The target is a bacterial LUD domain-containing protein.

Target sequence: MSSRDLILQRIKRNRPSDARLPTVPDFSWPPGIDLVEKFKIALERVGGRAIALSPQADLKEQISILYPGCQRIASRNALLSRIEISDRSSTDELRRIELAVLRGRFGVAENGAVWVPEEEMIHRAVPFIAEHLILLLSRGAIVENMHQAYKLVPPSGYGVFIAGPSKTADIEQSLVIGAHGPRSLTVLLE

Starting minibinder: MKRRDKLGSGVHIVIVYLDDDKFTPYELSLASSAEETKRRAREQLYENPDALEIVEEIIDILYS

The two are predicted to dock like this:
């Protein structure tokens, strides 16, 4: 069984035993226009939030409004960065990150997941060690489902899908206390 | 409801390592110790040492 098949099985196990019985009346949203709204709804169900930015929004100002207490901000965007973090940073340096602002490559409407390849992470541990996480995501970079998402994942390398349910982990990890990964996730839709 | 009262409802991260178009999905779940967390990772990733190396590095960082 391929790893891709395992991911698909995990997604299916988040539904009732009969996938034809959703409580939401309209799961068949038109592709295109409604993918952003489907993504926002799915992300909110798993504890994240999505905020659509106006075309004129000042990203630095928006972040300061959303996270007014965060000073140690790690980002590849030099205008946002407030702390020096690189792929060579020590664990002690990484722990100082209060907020990481990373760019997502694409999002998945059906489950609220965002693909972040290693080159966008600054350091491969940043998505896990940052206290708070912002993902910047283009509205045009949202696909409908995981089948489409896997076609977009590069043929080699490391990356993560951030947010989204896990059926295997839910069963075994109900015994693990505390969240792993950031305490909050905000997706800013550009 | 306060954020601390929603244990298990936080951000979910699935690690995907790609080797020649083969997916190796892994969801990191922190156990009571780094050693137990690594033991669980080894059980799931024993056939993919490159993915395991990345996961163990992340575990070491999180527990140190």
């Amino acid at each position: 069984m391929s790893s891709r098949d395992l991911i698909l099985q995990r997604i299916k196990r988040n539904r009732p035993s009969d996938a034809r019985l959703p409580t939401v009346p309209d799961f068949s949203w038109p592709p295109g226009i409604d993918l952003v709204e489907k993504f926002k709804i799915a992300l909110e169900r798993v504890g994240g939030r999505a905020i659509a930015l106006s075309p004129q929004a000042d990203l630095k100002e928006q972040i300061s409004i959303l996270y007014p207490g965060c000073q140690r901000i790690a980002s590849r965007n030099a205008l946002l960065s407030r702390i020096e973090i690189s792929d060579r940073s020590s664990t002690d340096e990484l722990r100082r990150i209060e907020l990481a602002v990373l760019r997502g490559r694409f999002g998945v409407a059906e489950n609220g997941a965002v693909w972040v390849p290693e080159e966008e992470m600054i350091h491969r541990a940043v998505p896990f060690i940052a206290e708070h996480l912002i993902l910047l995501l283009s509205r045009g970079a949202i696909v409908e489902n995981m089948h489409q998402a896997y076609k977009l994942v590069p043929p080699s390398g490391y990356g993560v899908f951030i947010a989204g349910p896990s059926k295997t982990a839910d069963i075994e990890q109900s015994l693990v206390i505390g969240a792993h990964g950031p305490r909050s996730l905000t997706v800013l839709l550009e | 409801m306060k954020r601390r009262d929603k244990l298990g409802s936080g951000v979910h991260i699935v690690i995907v390592y790609l080797d020649d178009d083969k997916f190796t999905p892994y969801e990191l779940s922190l156990a009571s110790s780094a050693e137990e967390t690594k033991r669980r990772a080894r059980e799931q990733l024993y056939e993919n040492p490159d993915a395991l190396e990345i996961v163990e590095e992340i575990i070491d960082i999180l527990y140190s």

Every structure and binding outcome here comes from computation, and none was measured.

Trial 1 made four edits to the binder: G10M, H12Y, V16L and E57P. G10 had grazed the target's V46, H12 had hydrogen-bonded to A163 and G164, V16 had lain against W115 and F161 while pairing with the G159 backbone, and E57 had formed a salt bridge with R124. Predicted affinity was lower, so the starting design remained the incumbent. In a shifted pose, M10 reached P182, Y12 moved to P127 and F128, L16 touched only Y158, and P57 lost the salt bridge. The binder's first strand had apparently slipped out of register with the target's.

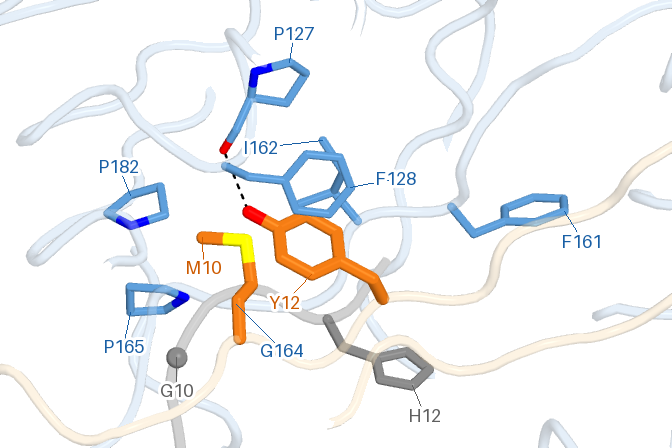
H12Y and G10M near the target's P127, F128 and P182, with the old binder laid onto the new pose, old side chains gray, new ones orange and target residues blue. The close-ups each come from a single predicted structure, whose polar contacts are dashed; some don't hold up in repeat predictions, and the text doesn't count them.

Trial 2 tried P25L, I54E and S64D. P25 had no steady contact, I54 rested against the target's R124 and Y158, and S64 hydrogen-bonded to R95. The variant was far inferior by the score. No reliable pose emerged, though putting a charge at a hydrophobic contact like I54 could have been costly.

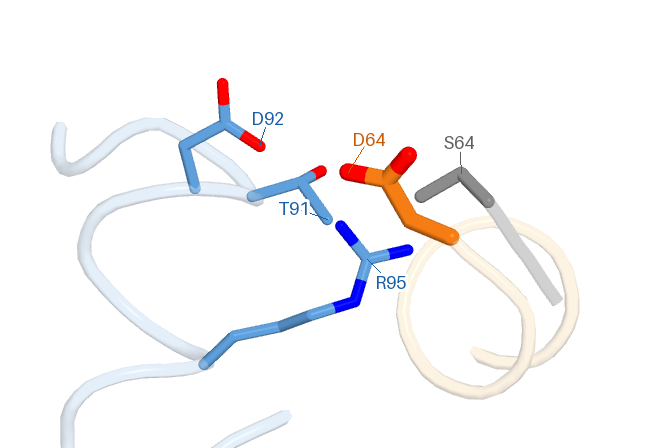
S64D near the target's T91, D92 and R95, with the variant laid onto the earlier pose.

Trial 3 combined V11T, H12E, L18R and S64A. V11 had touched the target's P182 and L185, H12 the A163–S166 loop, L18 the V153–G157 loop, and S64 R95. The modelled interface deteriorated. The pose moved, and T11 bonded to G164 and P165, E12 kept only the A163 backbone bond, R18 bonded to the V153 backbone, and A64 held R95 by backbone alone. Polar threonine may have been a poor fit for valine's hydrophobic site.

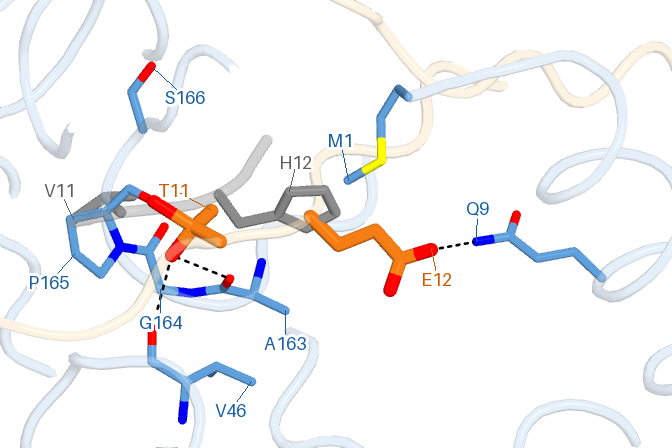
H12E and V11T beside the target's A163, G164, P165 and S166.

In trial 4, D19P, T24Y and E47D replaced three residues without steady target contacts. Predicted affinity came out lower. The replacements made none either, but the pose shifted and the binder's H12 lost its bond to the target's A163. The cause was presumably indirect, perhaps proline straining the end of the first strand.

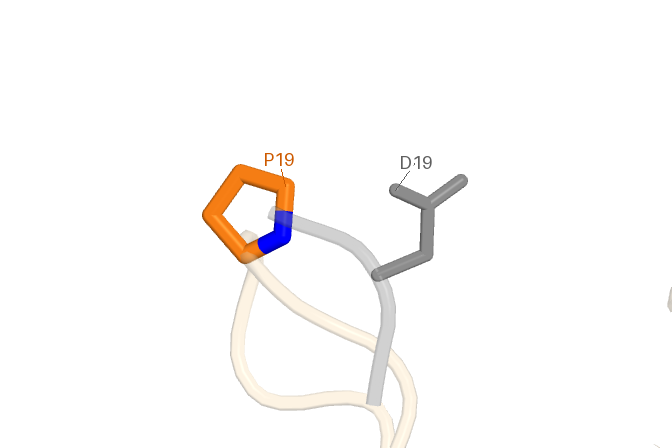
D19P, with the old binder laid onto the new pose and no target residue close enough to draw.

Trial 5 introduced R3I, V14Q and L18R. R3 had no steady partner, V14 paired with the target's F161 backbone, and L18 lay along V153–G157. The modelled interface improved, and this variant became the incumbent. In the adjusted pose, I3 settled against R95 and I129, Q14 added a hydrogen bond to Y150, and R18 bonded to the V153 backbone while still pairing with G157. The binder's K6 and L7 also engaged R95 and I129. Anchoring the N-terminal loop plausibly helped, while L18R, also present in trial 3, was no guarantee of a gain.

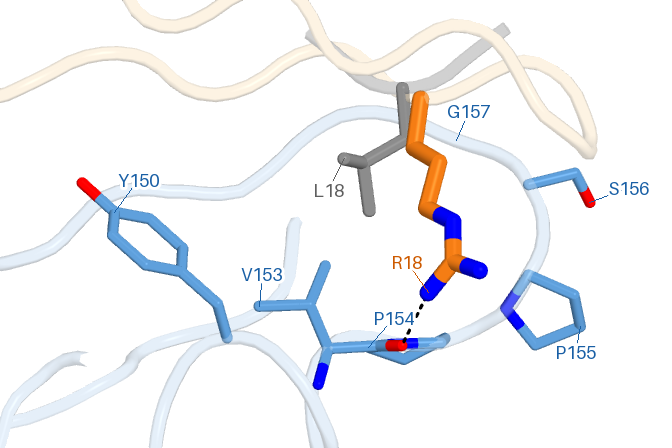
L18R beside the target's V153, P155 and G157.

Trial 6 applied I3V, H12R, V16K and E57K. I3 had touched the target's R95 and I129, H12 had bonded to A163, V16 had sat against W115 and F161, and E57 had paired with R124. Predicted affinity was far lower. There was no trustworthy pose to inspect, but lysines against an aromatic patch and opposite an arginine were both chemically suspect.

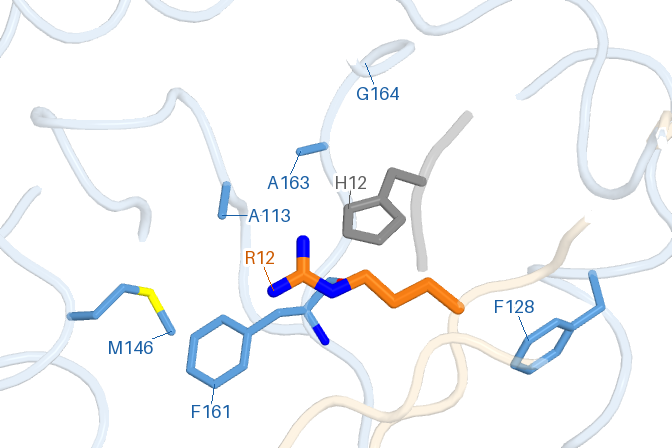
H12R near the target's F161, A163 and G164, with the variant laid onto the earlier pose.

Trial 7 brought D5G, L7I, V16L and P25G. D5 and P25 had only brushed the target's R183 and Y150, whereas L7 contacted I129 and G181, and V16 contacted W115 and F161. The modelled interface deteriorated sharply. L16 traded F161 for Y150 and V153, I7 lost its contacts, and the binder's I3, K6 and G8 each lost a hold as the pose moved. The N-terminal loop seemed to have loosened, perhaps helped by the flexible glycine at position 5.

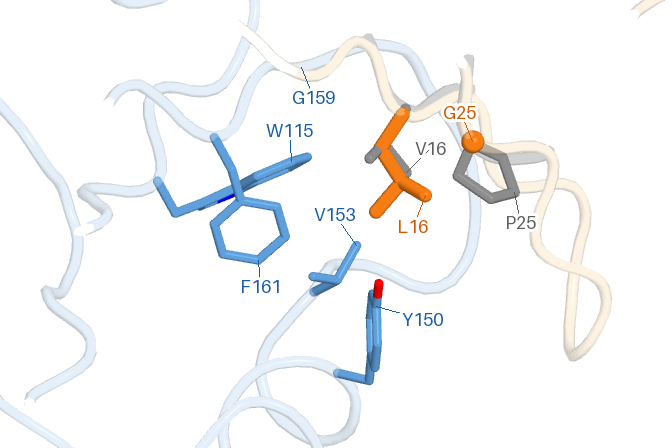
V16L and P25G near the target's W115, Y150 and F161.

The edits in trial 8 were V11I, H12R, S29N and N48S. V11 had touched the target's P182 and L185, H12 had bonded to the A163 backbone, and the other two had no steady contacts. The variant was superior by the score and took over as incumbent. I11 kept both neighbours and also reached V46 and G47, R12 preserved the backbone bond, and N29 and S48 stayed unengaged. Isoleucine's extra carbon probably filled the hydrophobic site better, although that edit was not tested alone.

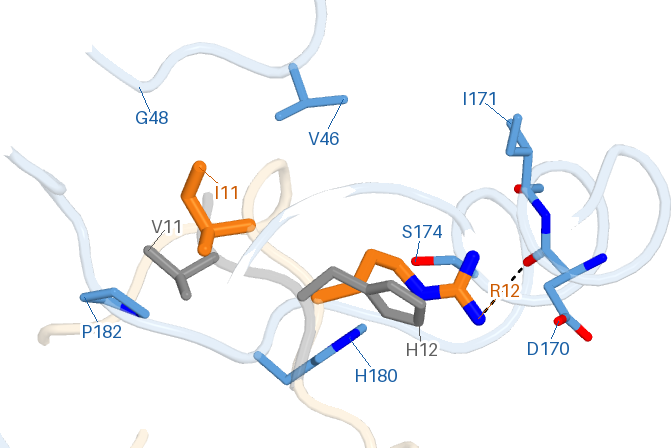
H12R and V11I near the target's V46, H180 and P182.

Trial 9 tested I3L, I15Y, R18Y and L30I. I3 had rested on the target's R95 and I129, I15 on F128 and Y158, R18 on the V153–G157 loop, and L30 on H180. Predicted affinity fell a long way. The pose shifted, with L3 moving to I177 and I30 staying by H180. Y15 left both aromatic partners, and Y18 lost arginine's hydrogen bonds. Tyrosine may have been too bulky for position 15.

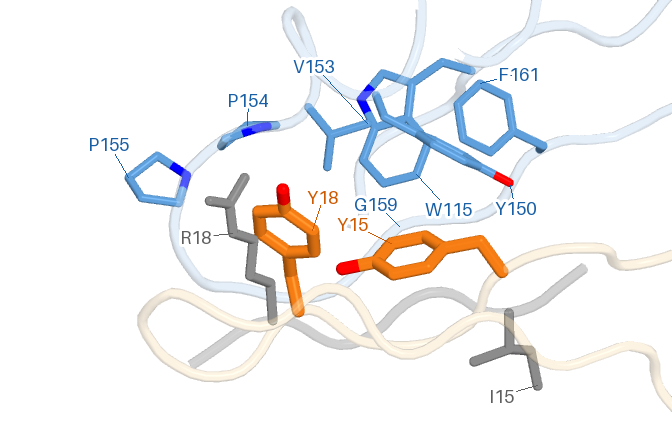
R18Y and I15Y near the target's V153, P155 and G159.

Trial 10 made R12Q, I15A, D20G and Y26F. R12 and D20 had backbone bonds to the target's A163 and P155, I15 touched F128 and Y158, and Y26 had no steady partner. The result was far inferior by the score. Q12 and G20 kept those bonds, but A15 only skimmed Y158–V160, and the binder's I3 came away from R95 and I129. Alanine was probably too small to bridge the two aromatic rings.

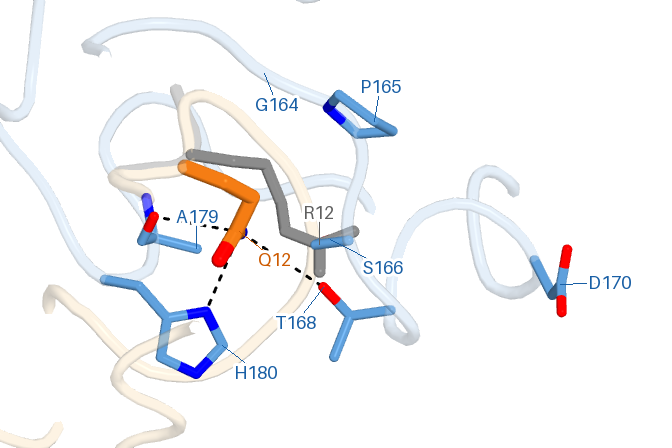
R12Q beside the target's G164, P165 and S166.

Trial 11 combined I11V, R12P and I15S. I11 had occupied the target's V46, P182 and L185 site, R12 had bonded to A163, and I15 had spanned F128 and Y158. The modelled interface deteriorated greatly. In the altered pose, V11 touched only A163, and S15 hydrogen-bonded to Y158 but missed F128. P12 lost the backbone bond, plausibly because proline has no amide hydrogen to donate. All three replacements for I15 had now given up F128, each in company with other edits.

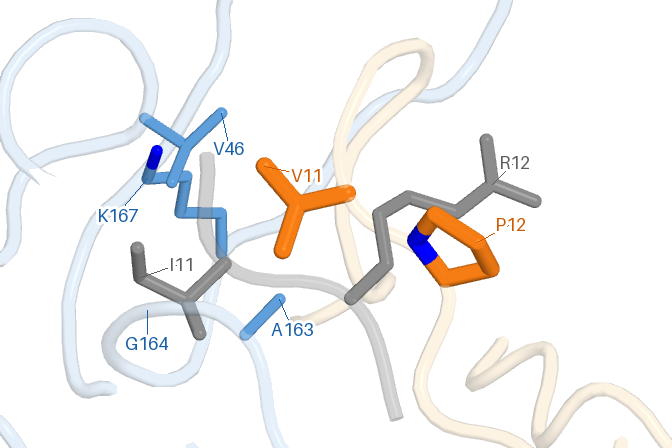
R12P and I11V near the target's V46, A163 and G164, with the old binder laid onto the new pose.

Trial 12 tried S9V, Q14I and L30I. S9 had grazed the target's A179, Q14 had bonded to Y150 and the F161 backbone, and L30 had touched H180. Predicted affinity was essentially unchanged, and the incumbent stayed. V9 made no steady contact, I14 kept only the backbone bond, and I30 remained on H180. The pose shifted and the binder's I3 lost its partners, suggesting that neither those contacts nor the Y150 bond was indispensable.

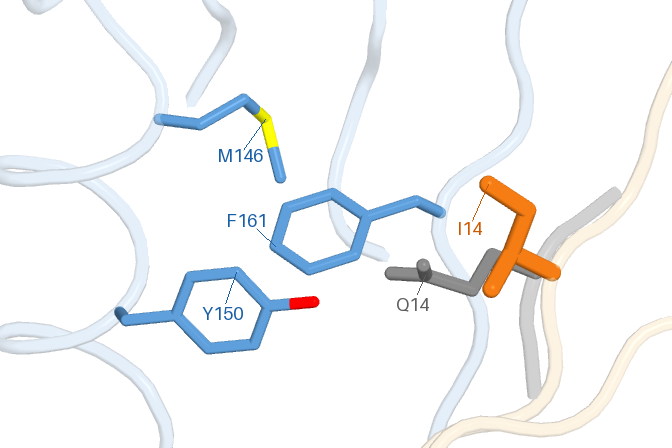
Q14I near the target's M146, Y150 and F161.

Trial 13 introduced I3L, I11V, D20G and N29P. I3 had touched the target's R95 and I129, I11 the site around V46 and P182, and D20 the P155 backbone, while N29 had no steady contact. By the score, the variant was inferior. L3 disengaged, V11 gained backbone bonds to G181 and P182 but lost V46 and G47, G20 kept its bond, and P29 brushed H180. The shorter reach at position 11 may have contributed.

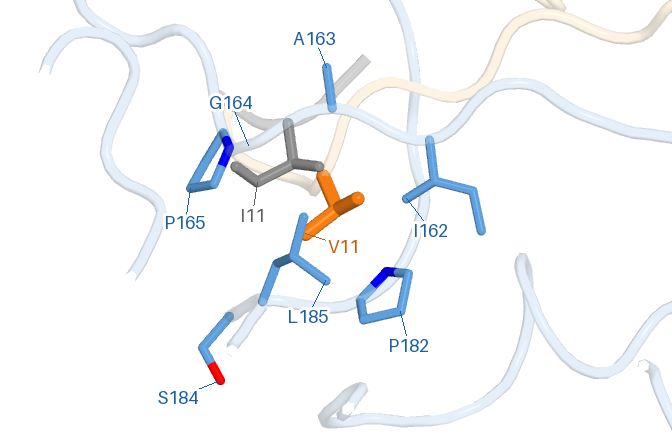
I11V beside the target's P182, S184 and L185.

Trial 14 applied Y17F, L30W and L62V. Y17 had lain against the target's G157 and Y158, L30 against H180, and L62 against F128. Predicted affinity dropped. F17 retained only Y158, W30 reached F128 as well as H180, and V62 left F128 for R95 and H180. The large tryptophan may have forced the accompanying change of pose, which cost the binder's I3 and K6 their holds on R95, I129 and R183.

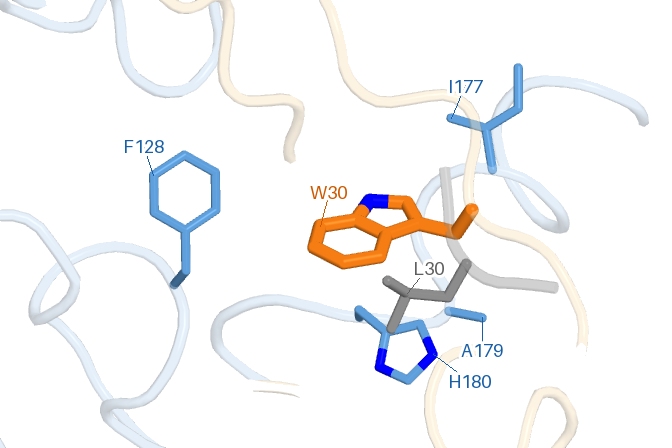
L30W near the target's F128 and H180.

Trial 15 made R4K, K6R, D20G and A31S. K6 had touched the target's E131 and bonded through its backbone to R183, D20 had paired with P155, and R4 and A31 had no steady contacts. The modelled interface improved, giving a new incumbent. R6 kept the R183 bond and added hydrogen bonds to the backbones of R95, I97 and I129. K4 grazed A179, G20 still paired with P155, and S31 stayed unengaged. Arginine's branched tip can donate to several carbonyls at once, making K6R the likeliest contributor.

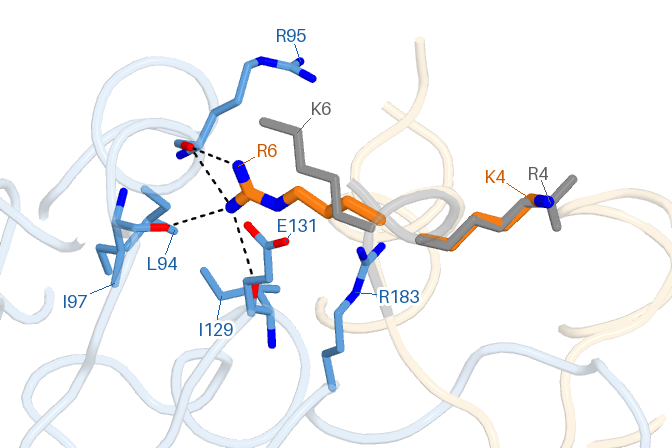
K6R and R4K, with the target's R95, I97, I129 and R183.

Trial 16 tested K2R, I3V and R18S. K2 had no steady partner, I3 touched the target's R95 and I129, and R18 bonded to V153 and G157. Predicted affinity was lower. R2 sat near the like-charged R95, V3 lost contact, and S18 swapped the V153 bond for one to P154. The binder's R6 also lost its R95 and R183 bonds, so repulsion and a smaller anchor may have unsettled the loop.

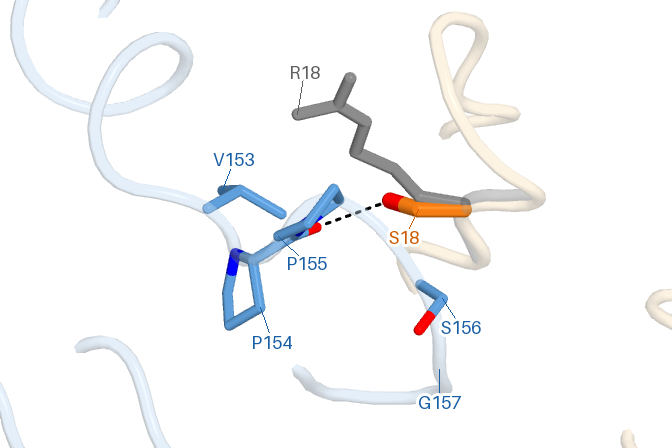
R18S beside the target's V153–G157 loop.

Trial 17 brought K2I, I11F, E27T and E57W. K2 had been unengaged, I11 filled the target's V46, P182 and L185 site, E27 touched S166, and E57 formed the R124 salt bridge. This variant proved far inferior by the score. With the pose shifted, I2 met V176, F11 merely grazed A163, T27 lost contact, and W57 lay over H123–A125 without a charge to pair. Phenylalanine was probably too large for the site at position 11.

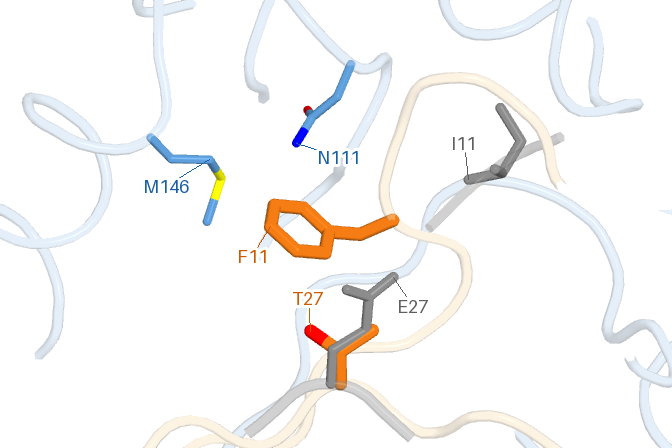
I11F and E27T with the target's N111 and M146, the old binder laid onto the new pose.

Trial 18 combined K2E, I11V and I13G. K2 had no steady contact, I11 sat among the target's V46, P182 and L185, and I13 rested on F128 and V160. The modelled interface deteriorated badly. E2 found no partner, G13 only skimmed F161–A163, and V11 moved to P127, F128 and I162. Glycine likely left a gap and weakened the strand, letting the binder slide.

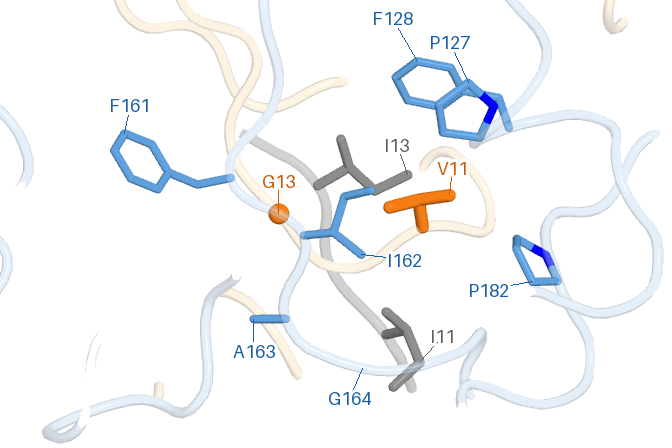
I11V and I13G near the target's P127, F128 and I162, with the old binder laid onto the new pose.

The best design came from trial 15 and carried the edits of trials 5, 8 and 15. It was far superior to the start by the score, with a confidently predicted interface.

Final sequence: MKIKDRLGSGIRIQIVYRDGDKFTPYELNLSSSAEETKRRAREQLYESPDALEIVEEIIDILYS

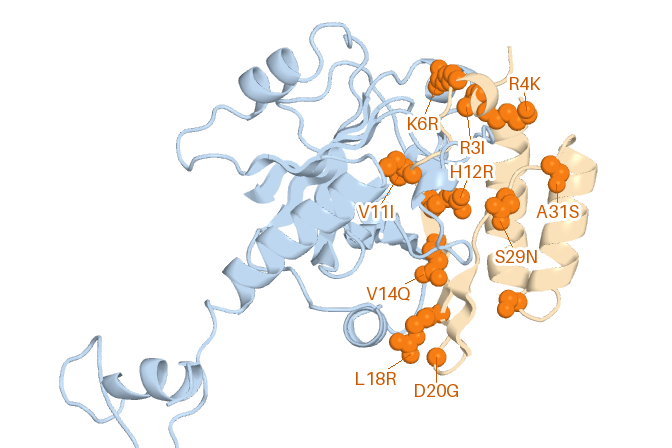
The whole final complex, with the target pale blue, the binder pale orange and side chains that differ from the start as orange spheres.

The predictions favored a binder strand whose backbone, at positions 12, 14, 16 and 18, paired with the target's A163, F161, G159 and G157. Branched aliphatic side chains supported it: I11 by the target's V46, P182 and L185, I13 and I15 on F128, and V16 against W115 and F161. Position 14 appeared to accept either glutamine or isoleucine. Around the strand, the models favored the binder's R6 bonding to the R95, I97 and I129 backbones, I3 and L7 against I129, hydrophobic I54, I58 and L62 along the Y158 and F128 surface, and E57 opposite R124.

Since edits always came in groups, each preference is an inference. On that basis, the predictions argued against proline or glycine within the pairing strand, much smaller or bulkier residues at positions 11 and 15, charges at hydrophobic contacts, and new positive charges beside the target's R95 or R124 side chains.